Biochemist: The target is a DUF1707 domain-containing protein from an unclassified Streptomyces: MTQEPVPWAGGEKLDQRVSHEDRERVAEVLRVAAGDGRLSLEELEERLESCFGARTYGDLAPLVADLPGQAPVTPAEAVRTKDVVRVRRVGASLRYEGPWVAPRRLEAEVRGGNVVLDFSTATVRGAVTHVDVELRGGNLRLIVPDGYSVDADEIDIRGGSVRHRHAQDRPQGIPITHQIVITGKLTGGNVVIQPPRPPRRPGLLRRMLGGGK

The starting design is a 64-residue minibinder: HYDYSEEEKEEILEDIYFFLIAALNTLSRAIDGDDEEAEEDAELYEEGYEFYKQRYRELLEALQ

Predicted starting complex, target first:
Amino acid sequence: MTQEPVPWAGGEKLDQRVSHEDRERVAEVLRVAAGDGRLSLEELEERLESCFGARTYGDLAPLVADLPGQAPVTPAEAVRTKDVVRVRRVGASLRYEGPWVAPRRLEAEVRGGNVVLDFSTATVRGAVTHVDVELRGGNLRLIVPDGYSVDADEIDIRGGSVRHRHAQDRPQGIPITHQIVITGKLTGGNVVIQPPRPPRRPGLLRRMLGGGK
Amino acid sequence: HYDYSEEEKEEILEDIYFFLIAALNTLSRAIDGDDEEAEEDAELYEEGYEFYKQRYRELLEALQ
Repeated sequence: MTQEPVPWAGGEKLDQRVSHEDRERVAEVLRVAAGDGRLSLEELEERLESCFGARTYGDLAPLVADLPGQAPVTPAEAVRTKDVVRVRRVGASLRYEGPWVAPRRLEAEVRGGNVVLDFSTATVRGAVTHVDVELRGGNLRLIVPDGYSVDADEIDIRGGSVRHRHAQDRPQGIPITHQIVITGKLTGGNVVIQPPRPPRRPGLLRRMLGGGK
Repeated sequence: HYDYSEEEKEEILEDIYFFLIAALNTLSRAIDGDDEEAEEDAELYEEGYEFYKQRYRELLEALQ
């Protein structure tokens, strides 16, 4: 076997029913494959339809059996990669969360997905990280710890805005030691800049629907 | 009427398609309550929807 299995494929009971979360995980794998050119848009649409209709793990497993899993960037690869990392996603999100090494310059092209950069768990280099995005049909979210500043003056945004969430919660007097400079173009979406947040209560929609949903 | 290349037409339609997929997946996560960020993000797609709706109207006018 030359492919990494999905988390539920090895030794799992194939006749067990899937959750919505299981279907979403498979759908993300399919979207990444389309963004990498391993699936056409027509193939993606067909497999997504089957994914949403799946009832058991046996229904889901064939949809990704011929696709490798998404390979994470390891710390060693990030160090060997020069100062620039280039990433492309179509119909899939790009997420740098948990421990990761930020390049000095990230160039991301994403269509129909979100970009999430969590700098609270990142290792940064030097005084500045450049983030150049071409994002169409999605949002750019930055989780920015104390001691960081964000310069979004140069990004071209069409059909959206730069939004700061919870900015007034920032502690006073913390010196800025790192700057994130955002450039490029964002169409049909927003830049959202926020501090790291503690775990929250269950979703507002579920509470508003009164648990009967 | 503007004369869109075949590549431009395909790009507009693909962008609309993938935008709608991203919006529906965000809404699905928000409804399940499994992703608080998805709930907060769902309202952000309104601006993107209006932008792509206008782009689609422009494409249709160019085909007249």

How does it sit?

Structural biologist: The structures and binding outcomes here are all computed, not measured. Two binder helices lie across target strands and loops rich in glycine and arginine. Acidic residues pair with the arginines, while F18, F19, F51 and Y52 rest against the glycines. Every residue we discuss numbered above 64 is the target's, and the rest are the binder's. The best design so far is the template, on which each candidate is built.

Biochemist: What would you expect R to L at position 29, with E to L at position 40, to do to binding?

Structural biologist: Probably weaken it. The model finds no reliable placement for this candidate. On the first helix, R29 sits near the like-charged R95. On the second, E40 forms salt bridges with R165 and R197, which leucine cannot do. That may be the cost, though the two replacements come together.

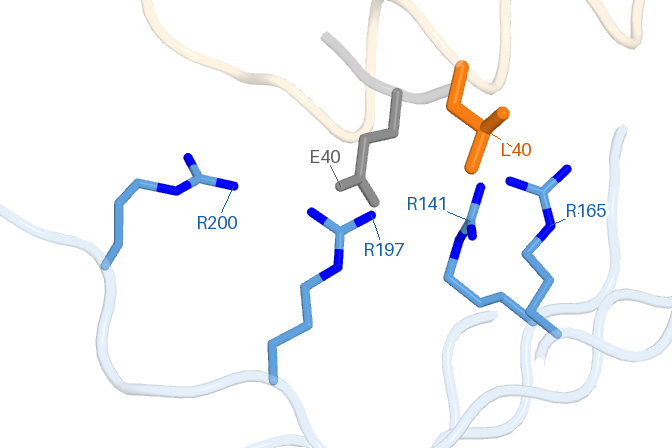
E to L at position 40 near R141, R165, R197 and R200, with the old side chain gray, the new one orange and target residues blue. Throughout, dashed lines are the polar contacts of just the one model drawn; the text goes by what most predictions agree on, which may be fewer bonds.

Biochemist: Would R to I at position 29 alone beat the template?

Structural biologist: Probably not; they are predicted to be even. Isoleucine removes the positive charge beside R95 but makes no lasting contact. This points to position 40 as the likelier cause of the previous decline.

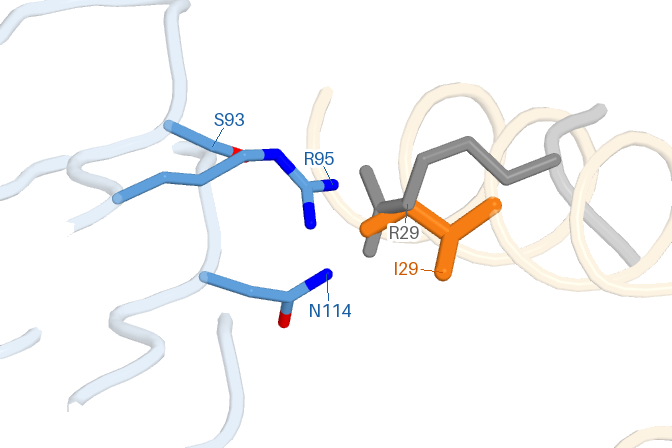
R to I at position 29 near S93, R95 and N114, with the old binder overlaid on the new pose.

Biochemist: With F to Y at position 19 and G to P at position 33, should we expect improvement?

Structural biologist: No, expect no meaningful change. Either aromatic ring lies against G137, and position 33, in the binder's loop, merely grazes the target before and after.

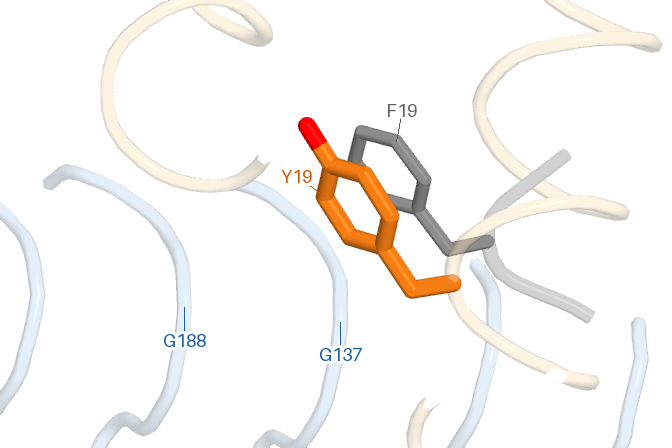
F to Y at position 19, with G137 and G188.

Biochemist: Might E to M at position 47 bind more poorly?

Structural biologist: No, predicted binding is similar. Methionine keeps this second-helix position against G160 but gives up the salt bridge to R163, so that charge pair seems dispensable.

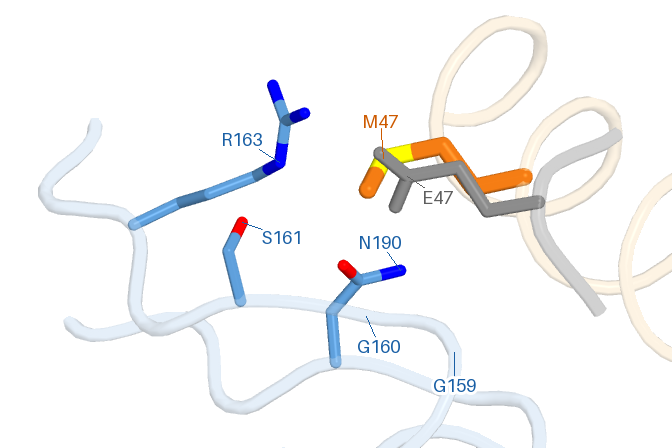
E to M at position 47, with G159, G160, S161 and R163.

Biochemist: What should D to G at position 34 and G to P at position 48 do to binding?

Structural biologist: They are predicted to strengthen it. Loop position 34 has no stable contact either way. G48 only brushes G159 and G188, whereas proline nestles against G188 and G189. E47 also reaches G159, although the contact of A22 with G112 and the hydrogen bond from Y45 to N114 fade. Proline often strains a helix, but its compact ring may suit this exposed target backbone. Credit cannot be divided yet, and both replacements enter the template.

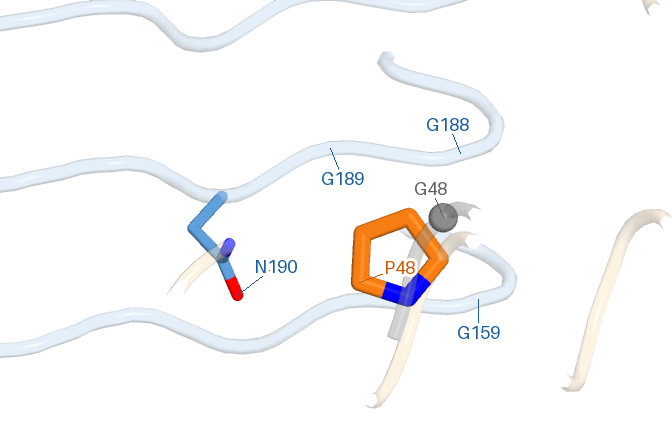
G to P at position 48, with G159, G188, G189 and N190.

Biochemist: Would a candidate with L to N at position 44 and P to S at position 48 outdo that template?

Structural biologist: Probably not; it is expected to fall short. L44, on the second helix, lies against R163, R165 and V192, and asparagine trades that for a hydrogen bond to R165. Serine bonds to the backbone of G159 but leaves G189. The new bonds may not repay the lost nonpolar contact, and E14 and D15 also let go of R111.

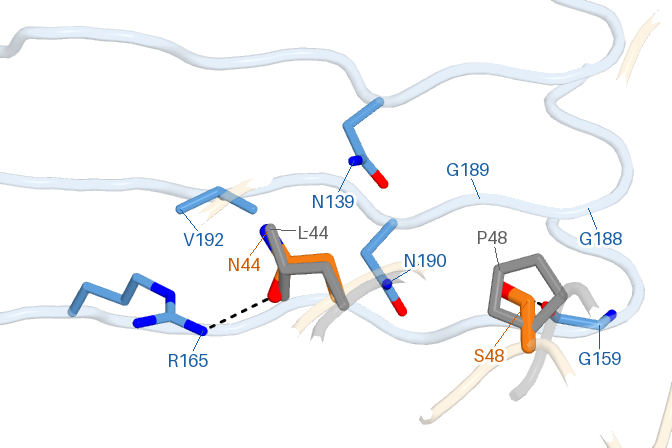
L to N at position 44 and P to S at position 48, with G159, R165, G188, G189 and V192.

Biochemist: If we introduce Y to F at position 17 and P to G at position 48, should the binder improve?

Structural biologist: No, expect a decline. Neither ring at 17, on the first helix, engages the target consistently. Glycine at 48 returns to its faint contact, and the earlier contacts of A22 and Y45 reappear. Since G34 is still present, proline looks like the source of the earlier gain, though the replacement at 17 prevents a clean test.

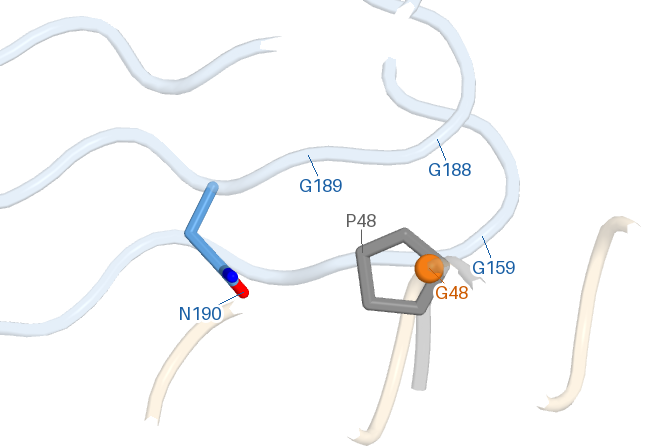
P to G at position 48, with G159, G188, G189 and N190.

Biochemist: Might P to F at position 48 bind more poorly?

Structural biologist: Yes, much poorer binding is expected, and no trustworthy pose emerges. Where proline fits closely against G188 and G189, there is presumably no room for a phenyl ring.

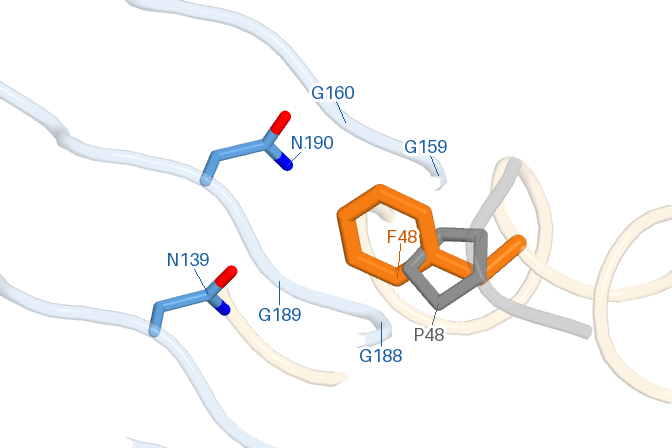
P to F at position 48, with N139, G159, G188, G189 and N190.

Biochemist: What do you expect from A to N at position 22?

Structural biologist: Stronger predicted binding. Alanine, on the first helix, hardly reaches G112 and G137. Asparagine lies against G112 and G113 and hydrogen-bonds to N114 and the backbone of G137. Glycines leave their backbone accessible, which plausibly suits a short amide. This lone replacement earns the credit and joins the template.

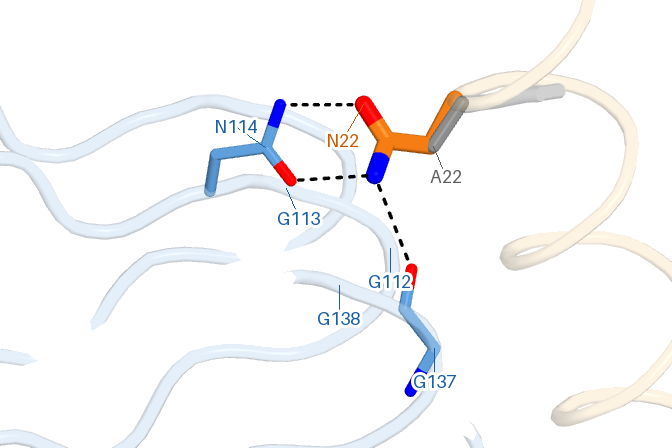
A to N at position 22 near G112, G113, N114 and G137, with the old binder overlaid on the new pose.

Biochemist: Would P to E at position 48 beat the template?

Structural biologist: No, it is predicted to fall far short. Glutamate still touches G188 and G189 and adds hydrogen bonds to N139 and N190. However, L44 loses V192 and its backbone bond to N190, and D41 loses R165. A longer, charged side chain may be costly to bury here and seems to disturb its neighbors.

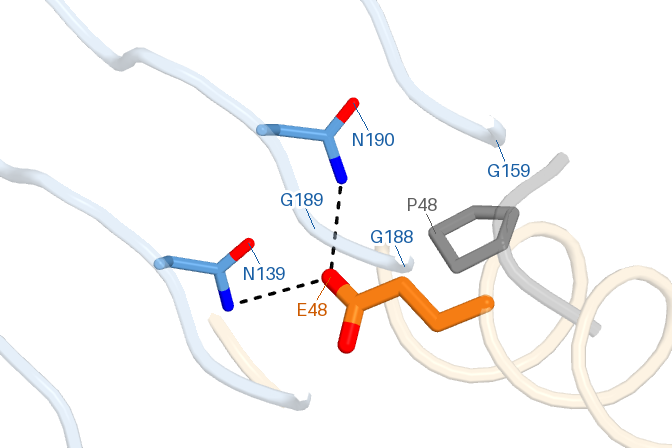
P to E at position 48, with N139, G188, G189 and N190.

Biochemist: Should F to T at position 19, with L to E at position 44, improve things?

Structural biologist: No, expect a steep decline. Threonine still meets G137, but with a smaller side chain. Glutamate gains salt bridges to R163 and R165 and a hydrogen bond to N190, while losing V192. Both replacements remove hydrophobic surface, which may outweigh the new charge pairs; either could be responsible.

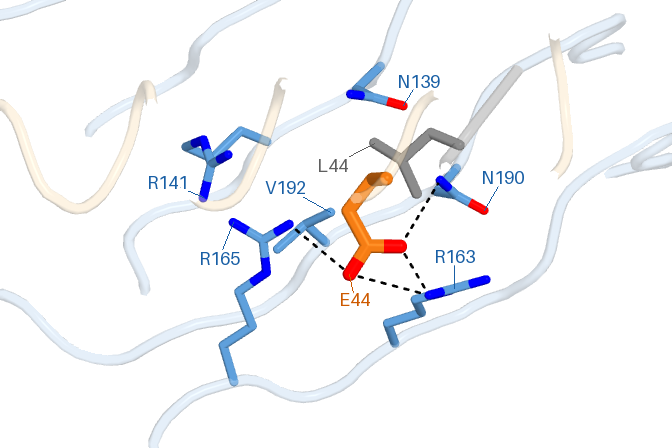
L to E at position 44, with R163, R165, N190 and V192.

Biochemist: Might N to M at position 25 and D to W at position 41 weaken binding?

Structural biologist: No, it should be similar in the model. Position 25, on the first helix, stays disengaged. On the second, tryptophan exchanges salt bridges with R141 and R165 for contact with N114, N139 and R141, and T26 gains a hydrogen bond to N114. The gains and losses may simply cancel.

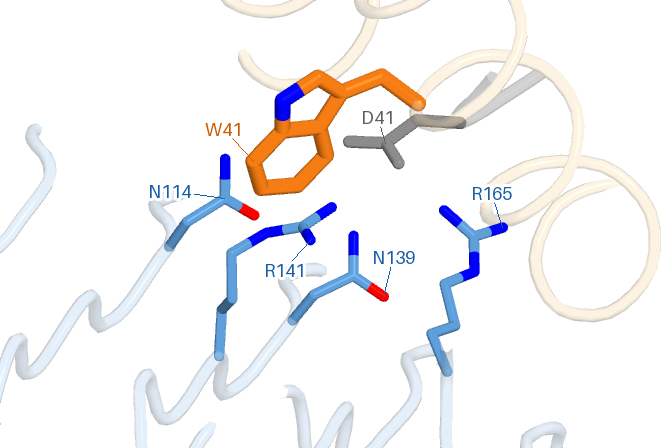
D to W at position 41, with N114, N139, R141 and R165.

Biochemist: What would E to Q at position 11 and F to L at position 19 do?

Structural biologist: Weaken predicted binding considerably. Glutamine, early in the first helix, touches R136 but cannot keep the salt bridge, and leucine only skims G137, where the ring lay. D15 also loses R111, and N22 slips off G112 and G113. Both candidates lacking a ring at 19 fare badly, but each carries a second replacement.

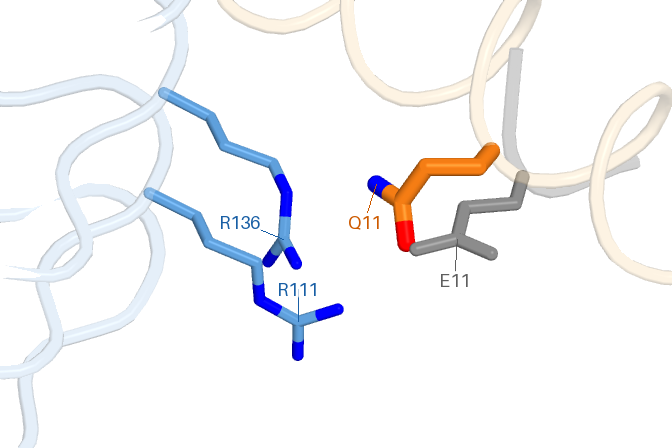
E to Q at position 11, with R111 and R136.

Biochemist: Would F to M at position 51 bind better than the template?

Structural biologist: Probably not; the prediction is worse. F51, on the second helix, covers R158, G159, T187 and G188, whereas methionine finds no lasting contact. The binder shifts, and the original salt bridges from E11 to R136 and from E14 and D15 to R111 break as other contacts form. A flat ring here seems to hold the whole pose in place.

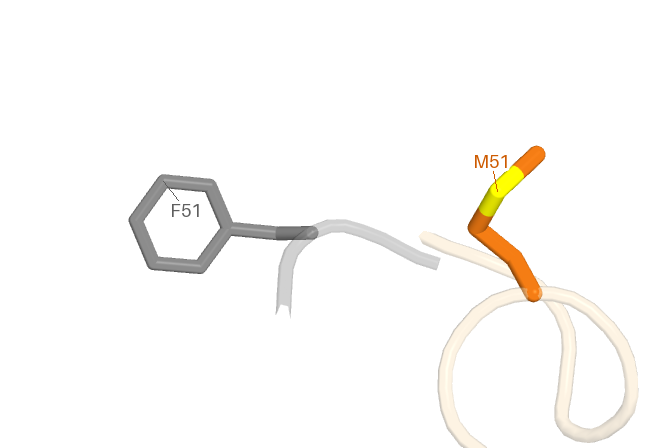
F to M at position 51, with the old binder overlaid on the new pose and no target residue near enough to draw.

Biochemist: With Y to N at position 45 and F to Y at position 51, should the binder improve?

Structural biologist: Yes, improvement is expected. Y45 scarcely touches N114 and N139, while asparagine hydrogen-bonds to N139. Tyrosine at 51 keeps the ring's contacts. D41 also bonds to N139 and E40 pairs with R141, though D41 loses R165, L44 loses V192 and Y52 loses its bond to G137. The polar network around N139 may explain the gain, but neither replacement is tested alone. Both go into the template.

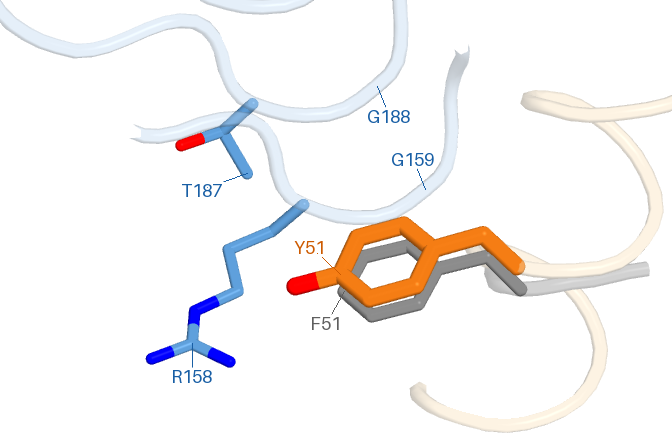
F to Y at position 51, with R158, G159, T187 and G188.

Biochemist: Might E to Y at position 39 and P to T at position 48 bind more poorly?

Structural biologist: Yes, poorer binding is expected. Position 39, on the second helix, has no persistent contact either way. Threonine keeps G188 but not G189, and the hydrogen bonds from D41 to N139 and from L44 to N190 disappear. Losing proline is the likelier cause.

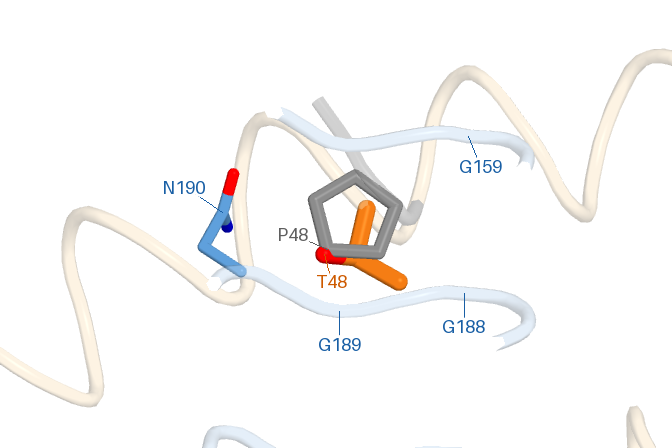
P to T at position 48, with G159, G188, G189 and N190.

Biochemist: Which design is best overall?

Structural biologist: The template carrying N22, G34, N45, P48 and Y51, which has a confidently modelled interface and is predicted to bind far better than the start: HYDYSEEEKEEILEDIYFFLINALNTLSRAIDGGDEEAEEDAELNEEPYEYYKQRYRELLEALQ

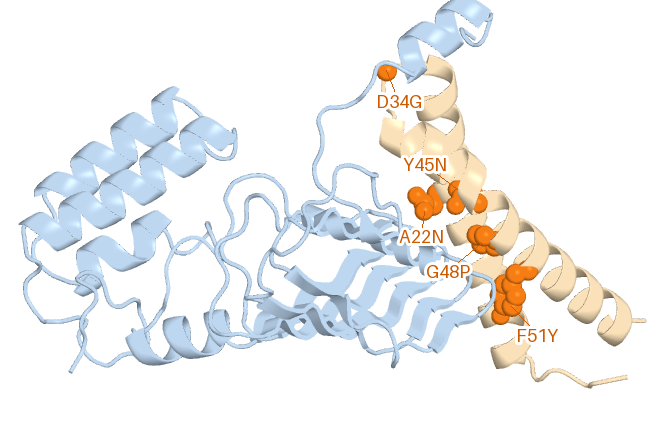
The final complex, with the target pale blue, the binder pale orange and side chains that differ from the start as orange spheres.

Biochemist: So what does this target want from a binder?

Structural biologist: The predictions favor close-fitting side chains over its glycines, with acidic residues for the surrounding arginines. Proline at 48 fits G188 and G189, and every candidate replacing it does worse. Position 51 needs an aromatic ring, and 19 probably does too, while F18 and Y52 cover more of the same kind of surface. Asparagine at 22 suits N114 and the backbone of G137, and asparagine at 45 appears to suit N139.

The predictions also support keeping leucine at 44 and the acids at 11 and 40, though that evidence comes from paired replacements. E14 and D15 complete the pairing with R111 and R136, whereas the charges at 29, 41 and 47 look negotiable. Avoid bulk or charge at 48, a flexible chain at 51, and trading snug nonpolar contact at 44 or 48 for extra hydrogen bonds or salt bridges.